Designing a minibinder for a Ruegeria AraC/XylS-type protein

The binder covers a largely helical surface of the target, where isoleucine, valine and phenylalanine side chains lie among aspartates and other polar residues. The target is an HTH araC/xylS-type domain-containing protein from Ruegeria, and the sequence shown may be just one of its domains.

Target sequence: MPGQNAERRVDIVALTDVVDALVRDGRATIQSVAKEMGMSSRSLQRYLAVSGFTFSDIRNQAVNHAAMTMLTHSELSIAAVSKRLGYNNPSSFTRAFVRWNGATPGIYRRQMLKKKS

The starting design is a 65-residue minibinder that meets this surface mainly through its first and third helices.

Starting sequence: MRRRRRRRLSRREARLALRFLREFRDVIREVPSGDLEEIRRAVAERTSDLEGGAAFYDWLERLSA

The predicted pose of the binder on its target:
Amino acid sequence: MPGQNAERRVDIVALTDVVDALVRDGRATIQSVAKEMGMSSRSLQRYLAVSGFTFSDIRNQAVNHAAMTMLTHSELSIAAVSKRLGYNNPSSFTRAFVRWNGATPGIYRRQMLKKKS
Amino acid sequence: MRRRRRRRLSRREARLALRFLREFRDVIREVPSGDLEEIRRAVAERTSDLEGGAAFYDWLERLSA
């Protein structure tokens, strides 16, 4: 038997790539991701239900990755990073970032710049 | 036993598996067959992160079941 039906599984790598791109504009939704994947929203929702991941899990990790990159590879203010990622206010972004990384965005940036010295 | 094998991961397992997937996405994409066991092997050859690996491989097995 074919080990895994690669053509029948959603390409999970492609999915994470699409989500990564869309979070940078604050626009990652099931609808927009499904459109970029060339599939219906229903089909994507069914795949996610089987995969063991929630859309929120995938999106939050993509947002965190984008945030870490912006903090270390740009001079954007914390407020600008928050706004780029689609947060209504910097406090919501900061709470999420602390939850994910154990440090505030400002401390994280400072720590990463110190490692470069 | 088999009815105990759920497709749901704990939230911690899901985060570890996604982190692993994201880190090795280029390696995974280059597996010619798309075979999950070949993906597992290719990734295991490139990292010593046993905890992240275990979560990721458990996820792969659930998708194949």
């Amino acid at each position: 038997m074919p080990g895994q039906n690669a053509e029948r599984r959603v390409d999970i790598v492609a999915l994470t790539d699409v989500v990564d791109a869309l979070v940078r504009d604050g626009r990652a939704t099931i609808q927009s991701v499904a459109k970029e994947m060339g599939m219906s929203s229903r089909s994507l929702q069914r795949y996610l239900a089987v995969s063991g991941f929630t859309f929120s899990d995938i999106r939050n990790q993509a947002v965190n990755h984008a945030a870490m990159t912006m903090l270390t590879h740009s001079e954007l203010s914390i407020a600008a990073v928050s706004k780029r990622l689609g947060y209504n206010n910097p406090s919501s972004f900061t709470r999420a970032f602390v939850r994910w990384n154990g440090a505030t965005p400002g401390i994280y940036r400072r720590q990463m710049l110190k490692k470069k010295s | 036993m088999r009815r105990r094998r759920r497709r749901r991961l704990s939230r911690r397992e899901a985060r570890l598996a996604l982190r692993f997937l994201r880190e090795f996405r280029d390696v995974i994409r280059e597996v010619p067959s798309g075979d999950l066991e070949e993906i597992r092997r290719a990734v295991a050859e490139r990292t010593s992160d046993l905890e992240g690996g275990a979560a990721f491989y458990d996820w792969l097995e659930r998708l194949s079941a």

All structures and outcomes here are computed predictions, and none has been measured in an experiment. Every mutation is made in the binder, and each design is built from and compared with the template, meaning the best design so far.

1. Q: What does A17F do in the first helix? A: It is computed to be unfavorable. The binder's small Ala17 rests against target Phe53, and with phenylalanine in its place the binder cannot be positioned reliably. There is probably too little room for a second ring.

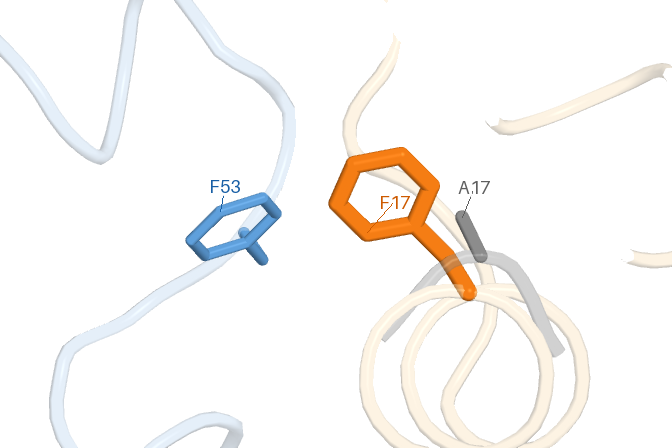
A17F beside target Phe53, with the old side chain in gray, the new one in orange and target residues in blue. Only one of the repeated predictions is pictured each time, with dashes for its possible hydrogen bonds; the text goes by what most predictions agree on, which may be fewer bonds.

2. Q: How does I28L/L36V fare? A: The pair is computed to be unfavorable. In the template, Ile28 on the first helix contacts target Val13, while Leu36 on the second only grazes target Arg9. The mutant's placement is uncertain, and the effects of the two mutations cannot be separated.

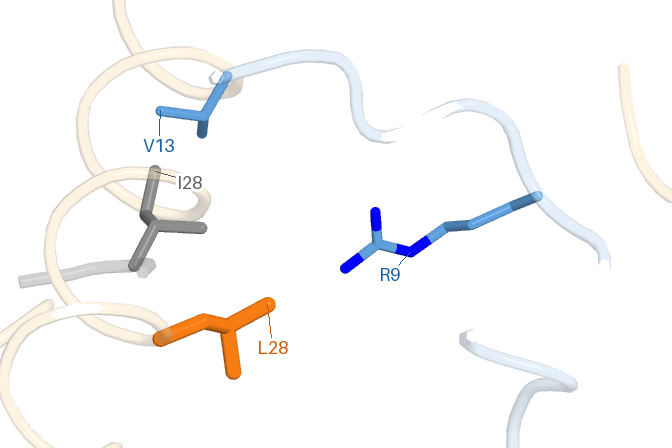
I28L with target Arg9 and Val13, the variant overlaid on the earlier design's pose.

3. Q: What follows from W59F in the third helix? A: The change is computed to be neutral. Phenylalanine keeps tryptophan's contacts with target Ile12 and Phe53, and lies against target Ser51 instead of hydrogen bonding to its backbone. Aromatic packing may matter more here than that bond. The template stays the same.

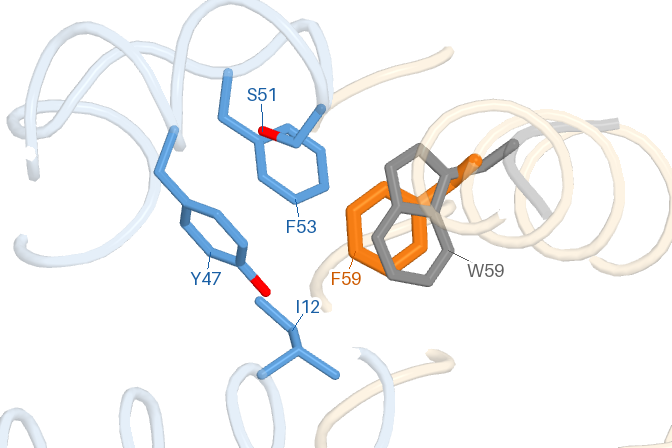
W59F among target Ile12, Tyr47, Ser51 and Phe53.

4. Q: What if R11G/R19E replaces two arginines in the first helix? A: This is also computed to be neutral, and is not kept. The binder gives up a salt bridge to target Asp57 and backbone hydrogen bonds to target Gln61. New contacts may compensate, including a backbone hydrogen bond between binder Leu9 and target Gly52.

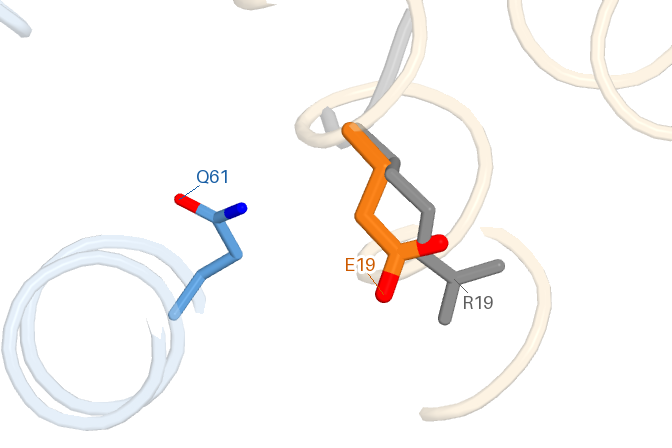
R19E next to target Gln61.

5. Q: How does L9M affect the loop before the first helix? A: It is computed to be favorable, and this design becomes the template. Leucine contacts target Phe53, whereas methionine reaches both Phe53 and its neighbor Gly52. The longer, flexible side chain plausibly follows this target loop more closely, although binder Arg22 loses contact with target His65.

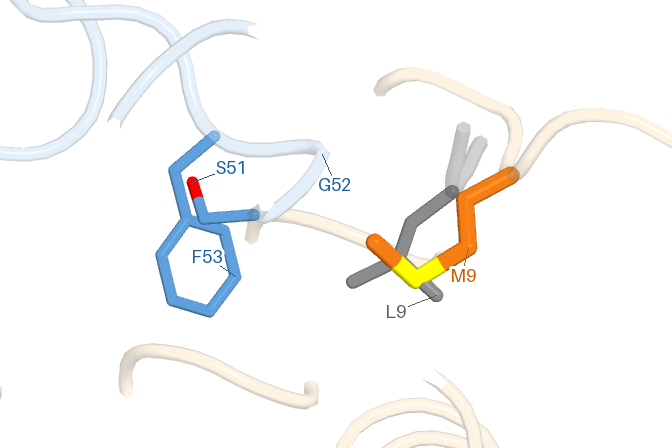
L9M alongside target Ser51, Gly52 and Phe53.

6. Q: What about A65E at the binder's C-terminus? A: The result is computed to be unfavorable. Neither residue touches the target consistently, so direct contacts do not explain it. Elsewhere, binder Met9 parts from target Gly52, and binder Arg15 loses its backbone hydrogen bond to target Gln61.

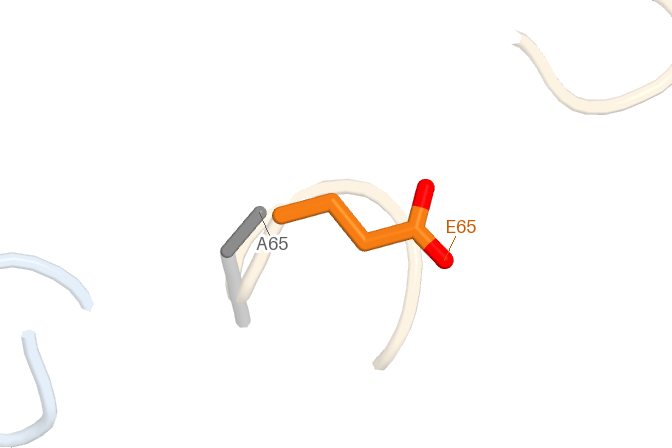
A65E, with no target residue near enough to draw.

7. Q: What comes of M9F/R11P? A: Together they are computed to be unfavorable. Binder Phe9 still covers target Gly52 and Phe53 and adds a backbone hydrogen bond to Gly52. Binder Pro11 drops the salt bridge to target Asp57, though binder Arg8 takes it up. Proline might disturb the start of the helix, but either mutation could be responsible.

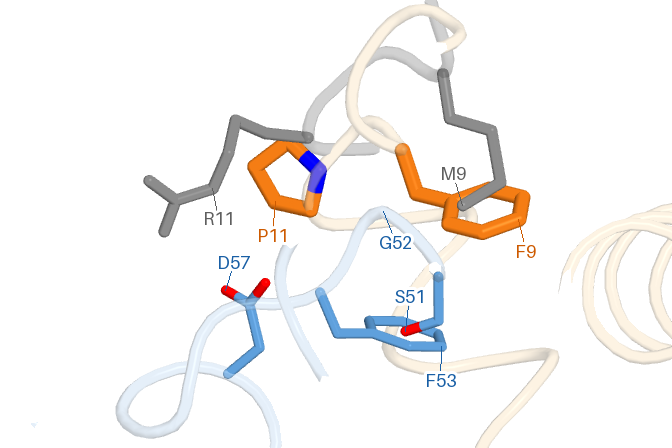
M9F/R11P with target Ser51, Gly52, Phe53 and Asp57.

8. Q: How does the first helix take L18M? A: This mutation is computed to be strongly unfavorable. Binder Leu18 nestles among target Phe53, Asp57, Ile58 and Gln61, and with methionine no dependable arrangement of the complex emerges. Both residues are hydrophobic, which suggests that this site needs a broader, less flexible shape than methionine offers.

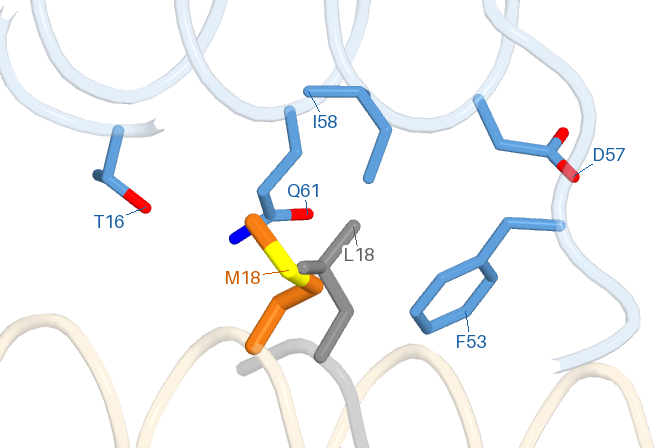
L18M amid target Thr16, Phe53, Asp57, Ile58 and Gln61.

9. Q: What happens with A17L? A: Leucine here is computed to be unfavorable. It touches target Phe53 as alanine does, while binder Arg15 loses its backbone hydrogen bond to target Gln61 and other contacts along the helix shift. Taken with A17F, this suggests that extra bulk interferes with how the helix settles.

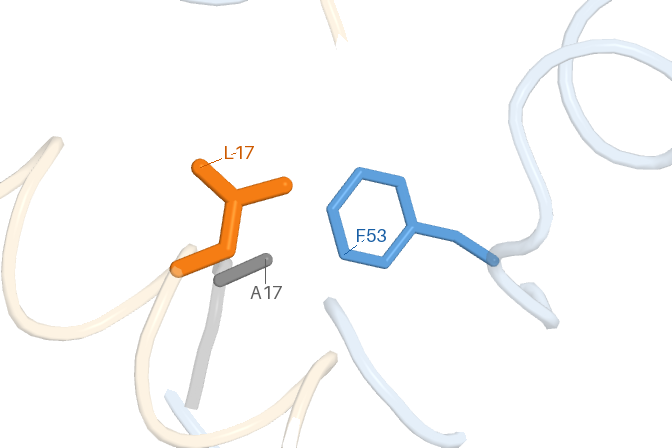
A17L beside target Phe53.

10. Q: What is the effect of L21I/L63E, in the first and third helices? A: It is computed to be neutral, so neither mutation is kept. Binder Ile21 adds target Phe53 to leucine's contact with target Ile12. Binder Glu63 forms a salt bridge with target Arg9 and a hydrogen bond with target Tyr47, which leucine only skims. Lost contacts with target Gln61 and Thr16 may offset these gains.

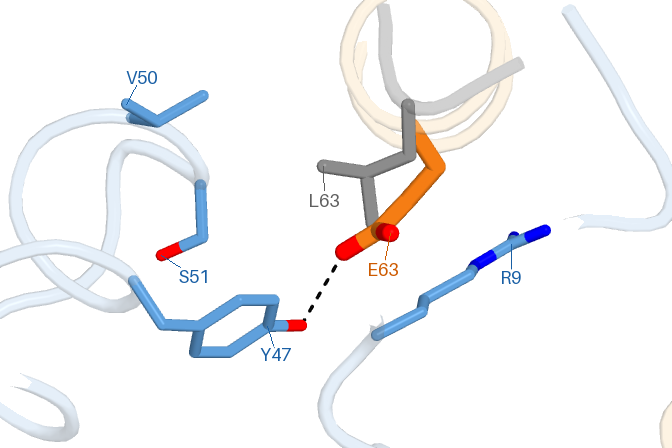
L63E with target Arg9, Tyr47, Val50 and Ser51.

11. Q: How does R25K, in the first helix, compare with the template? A: Although it preserves the charge, it is computed to be unfavorable. Lysine retains the contacts with target Val13, Thr16 and Asp17 but lacks arginine's salt bridge to target Asp20. Arginine's wider charged group may suit this acidic patch better.

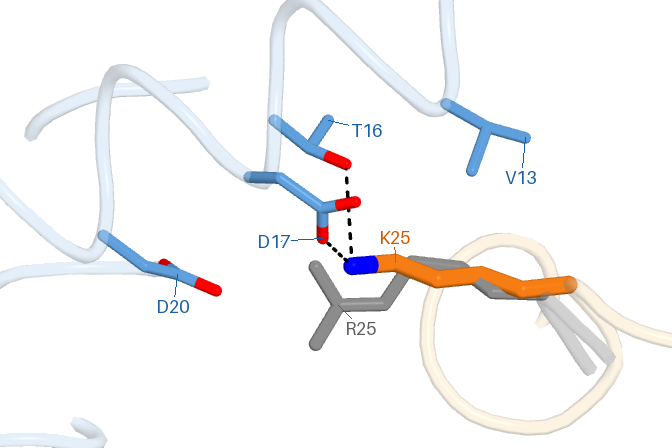
R25K facing target Val13, Thr16, Asp17 and Asp20.

12. Q: What does L21I/W59Y bring? A: The combination is computed to be favorable and becomes the template. Binder Ile21 again touches target Ile12 and Phe53. Binder Tyr59 preserves the aromatic packing on those two residues, and hydrogen bonds to target Tyr47 where tryptophan bonds to the backbone of target Ser51. The pair may fit this hydrophobic patch well together. Binder Arg25 loses its bridge to target Asp20, so that bridge seems dispensable here.

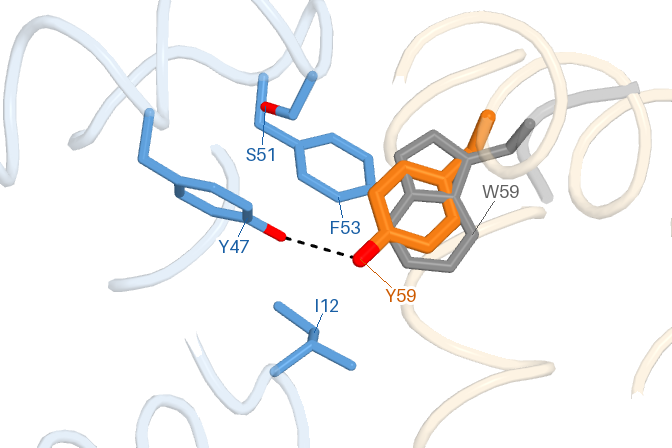
W59Y among target Ile12, Tyr47, Ser51 and Phe53.

13. Q: How does L18F/Y59E turn out? A: It is computed to be strongly unfavorable, and the binder has no well-defined placement. The template's Leu18 and Tyr59 both contact target Phe53. Swapping the tyrosine ring for a charge beside hydrophobic residues is a likely cost, but this design does not separate the two mutations.

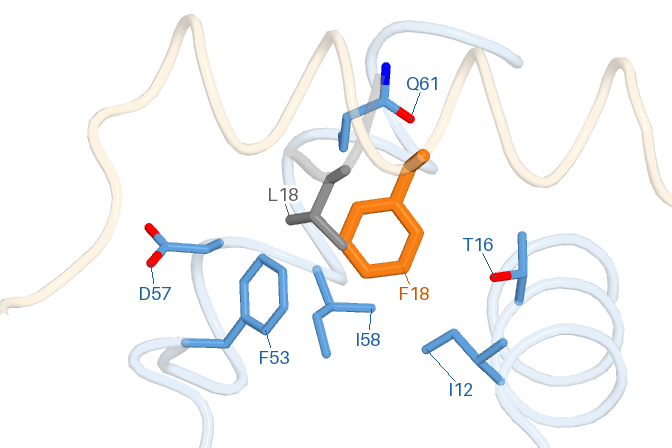
L18F with target Ile12, Thr16, Phe53, Asp57, Ile58 and Gln61.

14. Q: What if R11Y/R62Y puts tyrosines in the first and third helices? A: The outcome is computed to be strongly unfavorable. Binder position 11 trades its bonds to target Asp57 and Gly52 for a hydrogen bond to target Trp100. Binder Tyr62 presses on target Ser51 and Gly52, which arginine only brushes. Since design 4 tolerates losing binder Arg11, the added rings may be more to blame than the missing salt bridge.

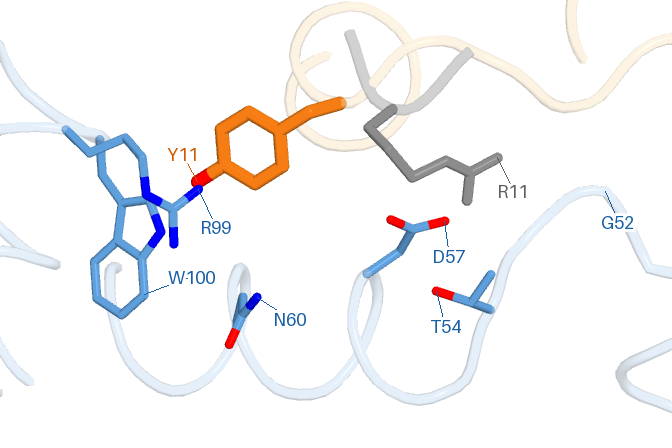
R11Y with target residues including Gly52, Asp57 and Trp100.

15. Q: What does R29L change in the first helix? A: It is computed to be neutral, and the template keeps arginine. Leucine maintains the contact with target Val13 but cannot form the salt bridge to target Asp11, so that bridge appears to add little.

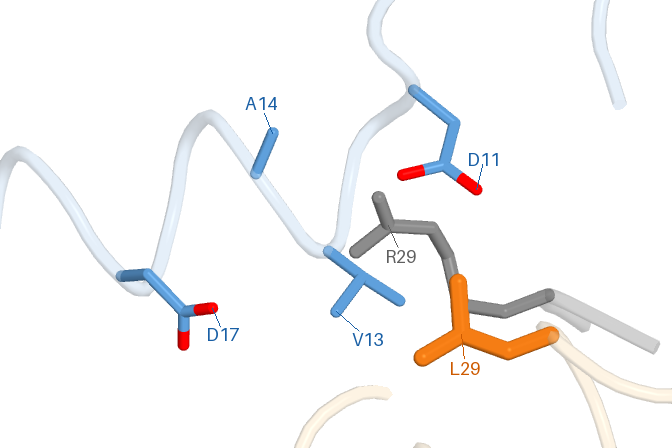
R29L near target Asp11, Val13, Ala14 and Asp17.

16. Q: Where does M9Q/R19L lead? A: This design is computed to be strongly unfavorable. Polar Gln9 in the binder's loop makes no lasting contact, where methionine lies against target Gly52 and Phe53. Binder Leu19 engages target Gln61 more fully than arginine does. Losing the loop's hydrophobic anchor is a plausible cause, though neither mutation is tested alone.

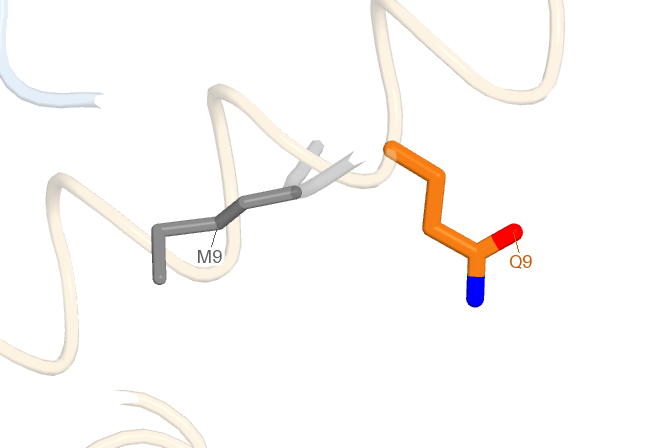
M9Q, with the old binder overlaid on the new pose and no target residue near enough to draw.

17. Q: What happens when I21L restores the starting residue? A: The reversal is computed to be strongly unfavorable. Leucine keeps target Ile12 but loses target Phe53, and binder Met9 and Arg11 lose their contacts with target Gly52. This isolates the value of isoleucine alongside binder Tyr59, perhaps because branching near the backbone helps seat the helix.

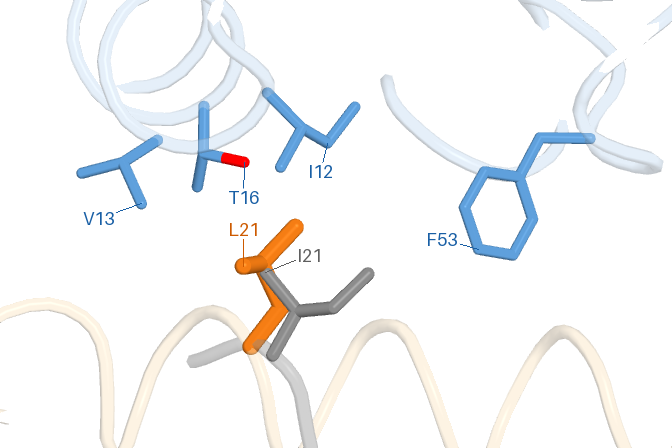
I21L with target Ile12, Val13, Thr16 and Phe53.

18. Q: And what of I21M? A: Methionine is computed to be strongly unfavorable. Isoleucine sits against target Ile12 and Phe53, but the mutant cannot be placed on the target with any certainty. Shape again seems to count for more than hydrophobicity alone.

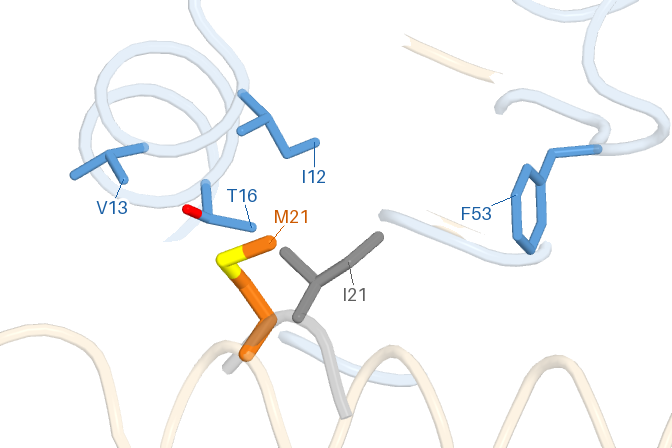
I21M with target Ile12, Val13, Thr16 and Phe53.

19. Q: What results from L18F/L63V? A: The pair is computed to be favorable, and both mutations are kept. Binder Phe18 retains target Phe53 and Ile58, gives up Asp57 and adds Thr16 and Gln61. Binder Val63 touches target Tyr47 and Ser51, as leucine does. Binder Ile21 exchanges target Phe53 for Val13 and Thr16, and binder Met9 gains a backbone hydrogen bond to target Gly52. The ring may fill its site better, although the credit belongs to the pair. In hindsight, Y59E is the likelier problem in design 13.

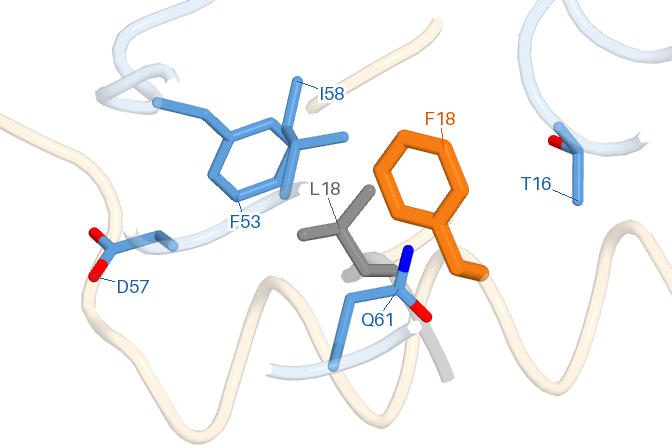
L18F amid target Thr16, Phe53, Asp57, Ile58 and Gln61.

Design 19 is the best overall. It carries L9M/L18F/L21I/W59Y/L63V, is computed to be far more favorable than the starting design, and has a confidently predicted interface.

Final sequence: MRRRRRRRMSRREARLAFRFIREFRDVIREVPSGDLEEIRRAVAERTSDLEGGAAFYDYLERVSA

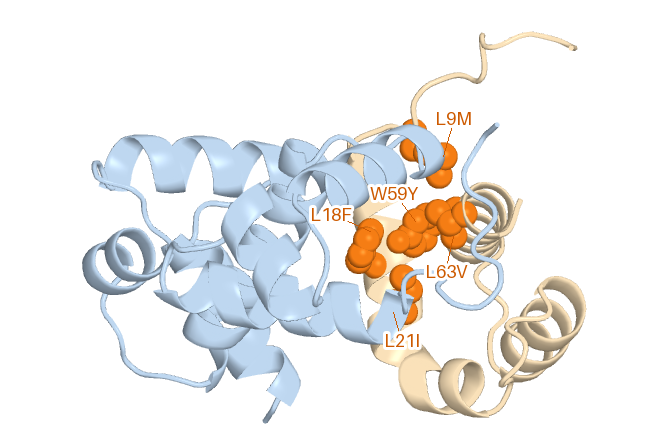
The whole final complex, with the target in pale blue, the binder in pale orange and the side chains that differ from the start as orange spheres.

For this target, the predictions favor closely fitted hydrophobic side chains around its Ile12, Val13, Phe53 and Ile58. On the binder, that means methionine at position 9 against the target's loop, a small alanine at 17, and isoleucine at 21 together with tyrosine at 59, whose hydroxyl can bond to target Tyr47. Phenylalanine at 18 is favored when paired with valine at 63, and isoleucine at 28 extends the packing. Among polar contacts, arginine is preferred to lysine at binder position 25, facing target Asp17, while binder Arg22 pairs with target Asp20. The salt bridges from binder positions 11 and 29 appear more expendable.

The predictions argue against bulk at binder position 17, methionine at 18 or 21, leucine at 21 alongside tyrosine at 59, and glutamate at 65. On the weaker evidence of paired mutations, they also discourage glutamine at 9 and glutamate at 59, both of which take hydrophobic cover away from target Phe53.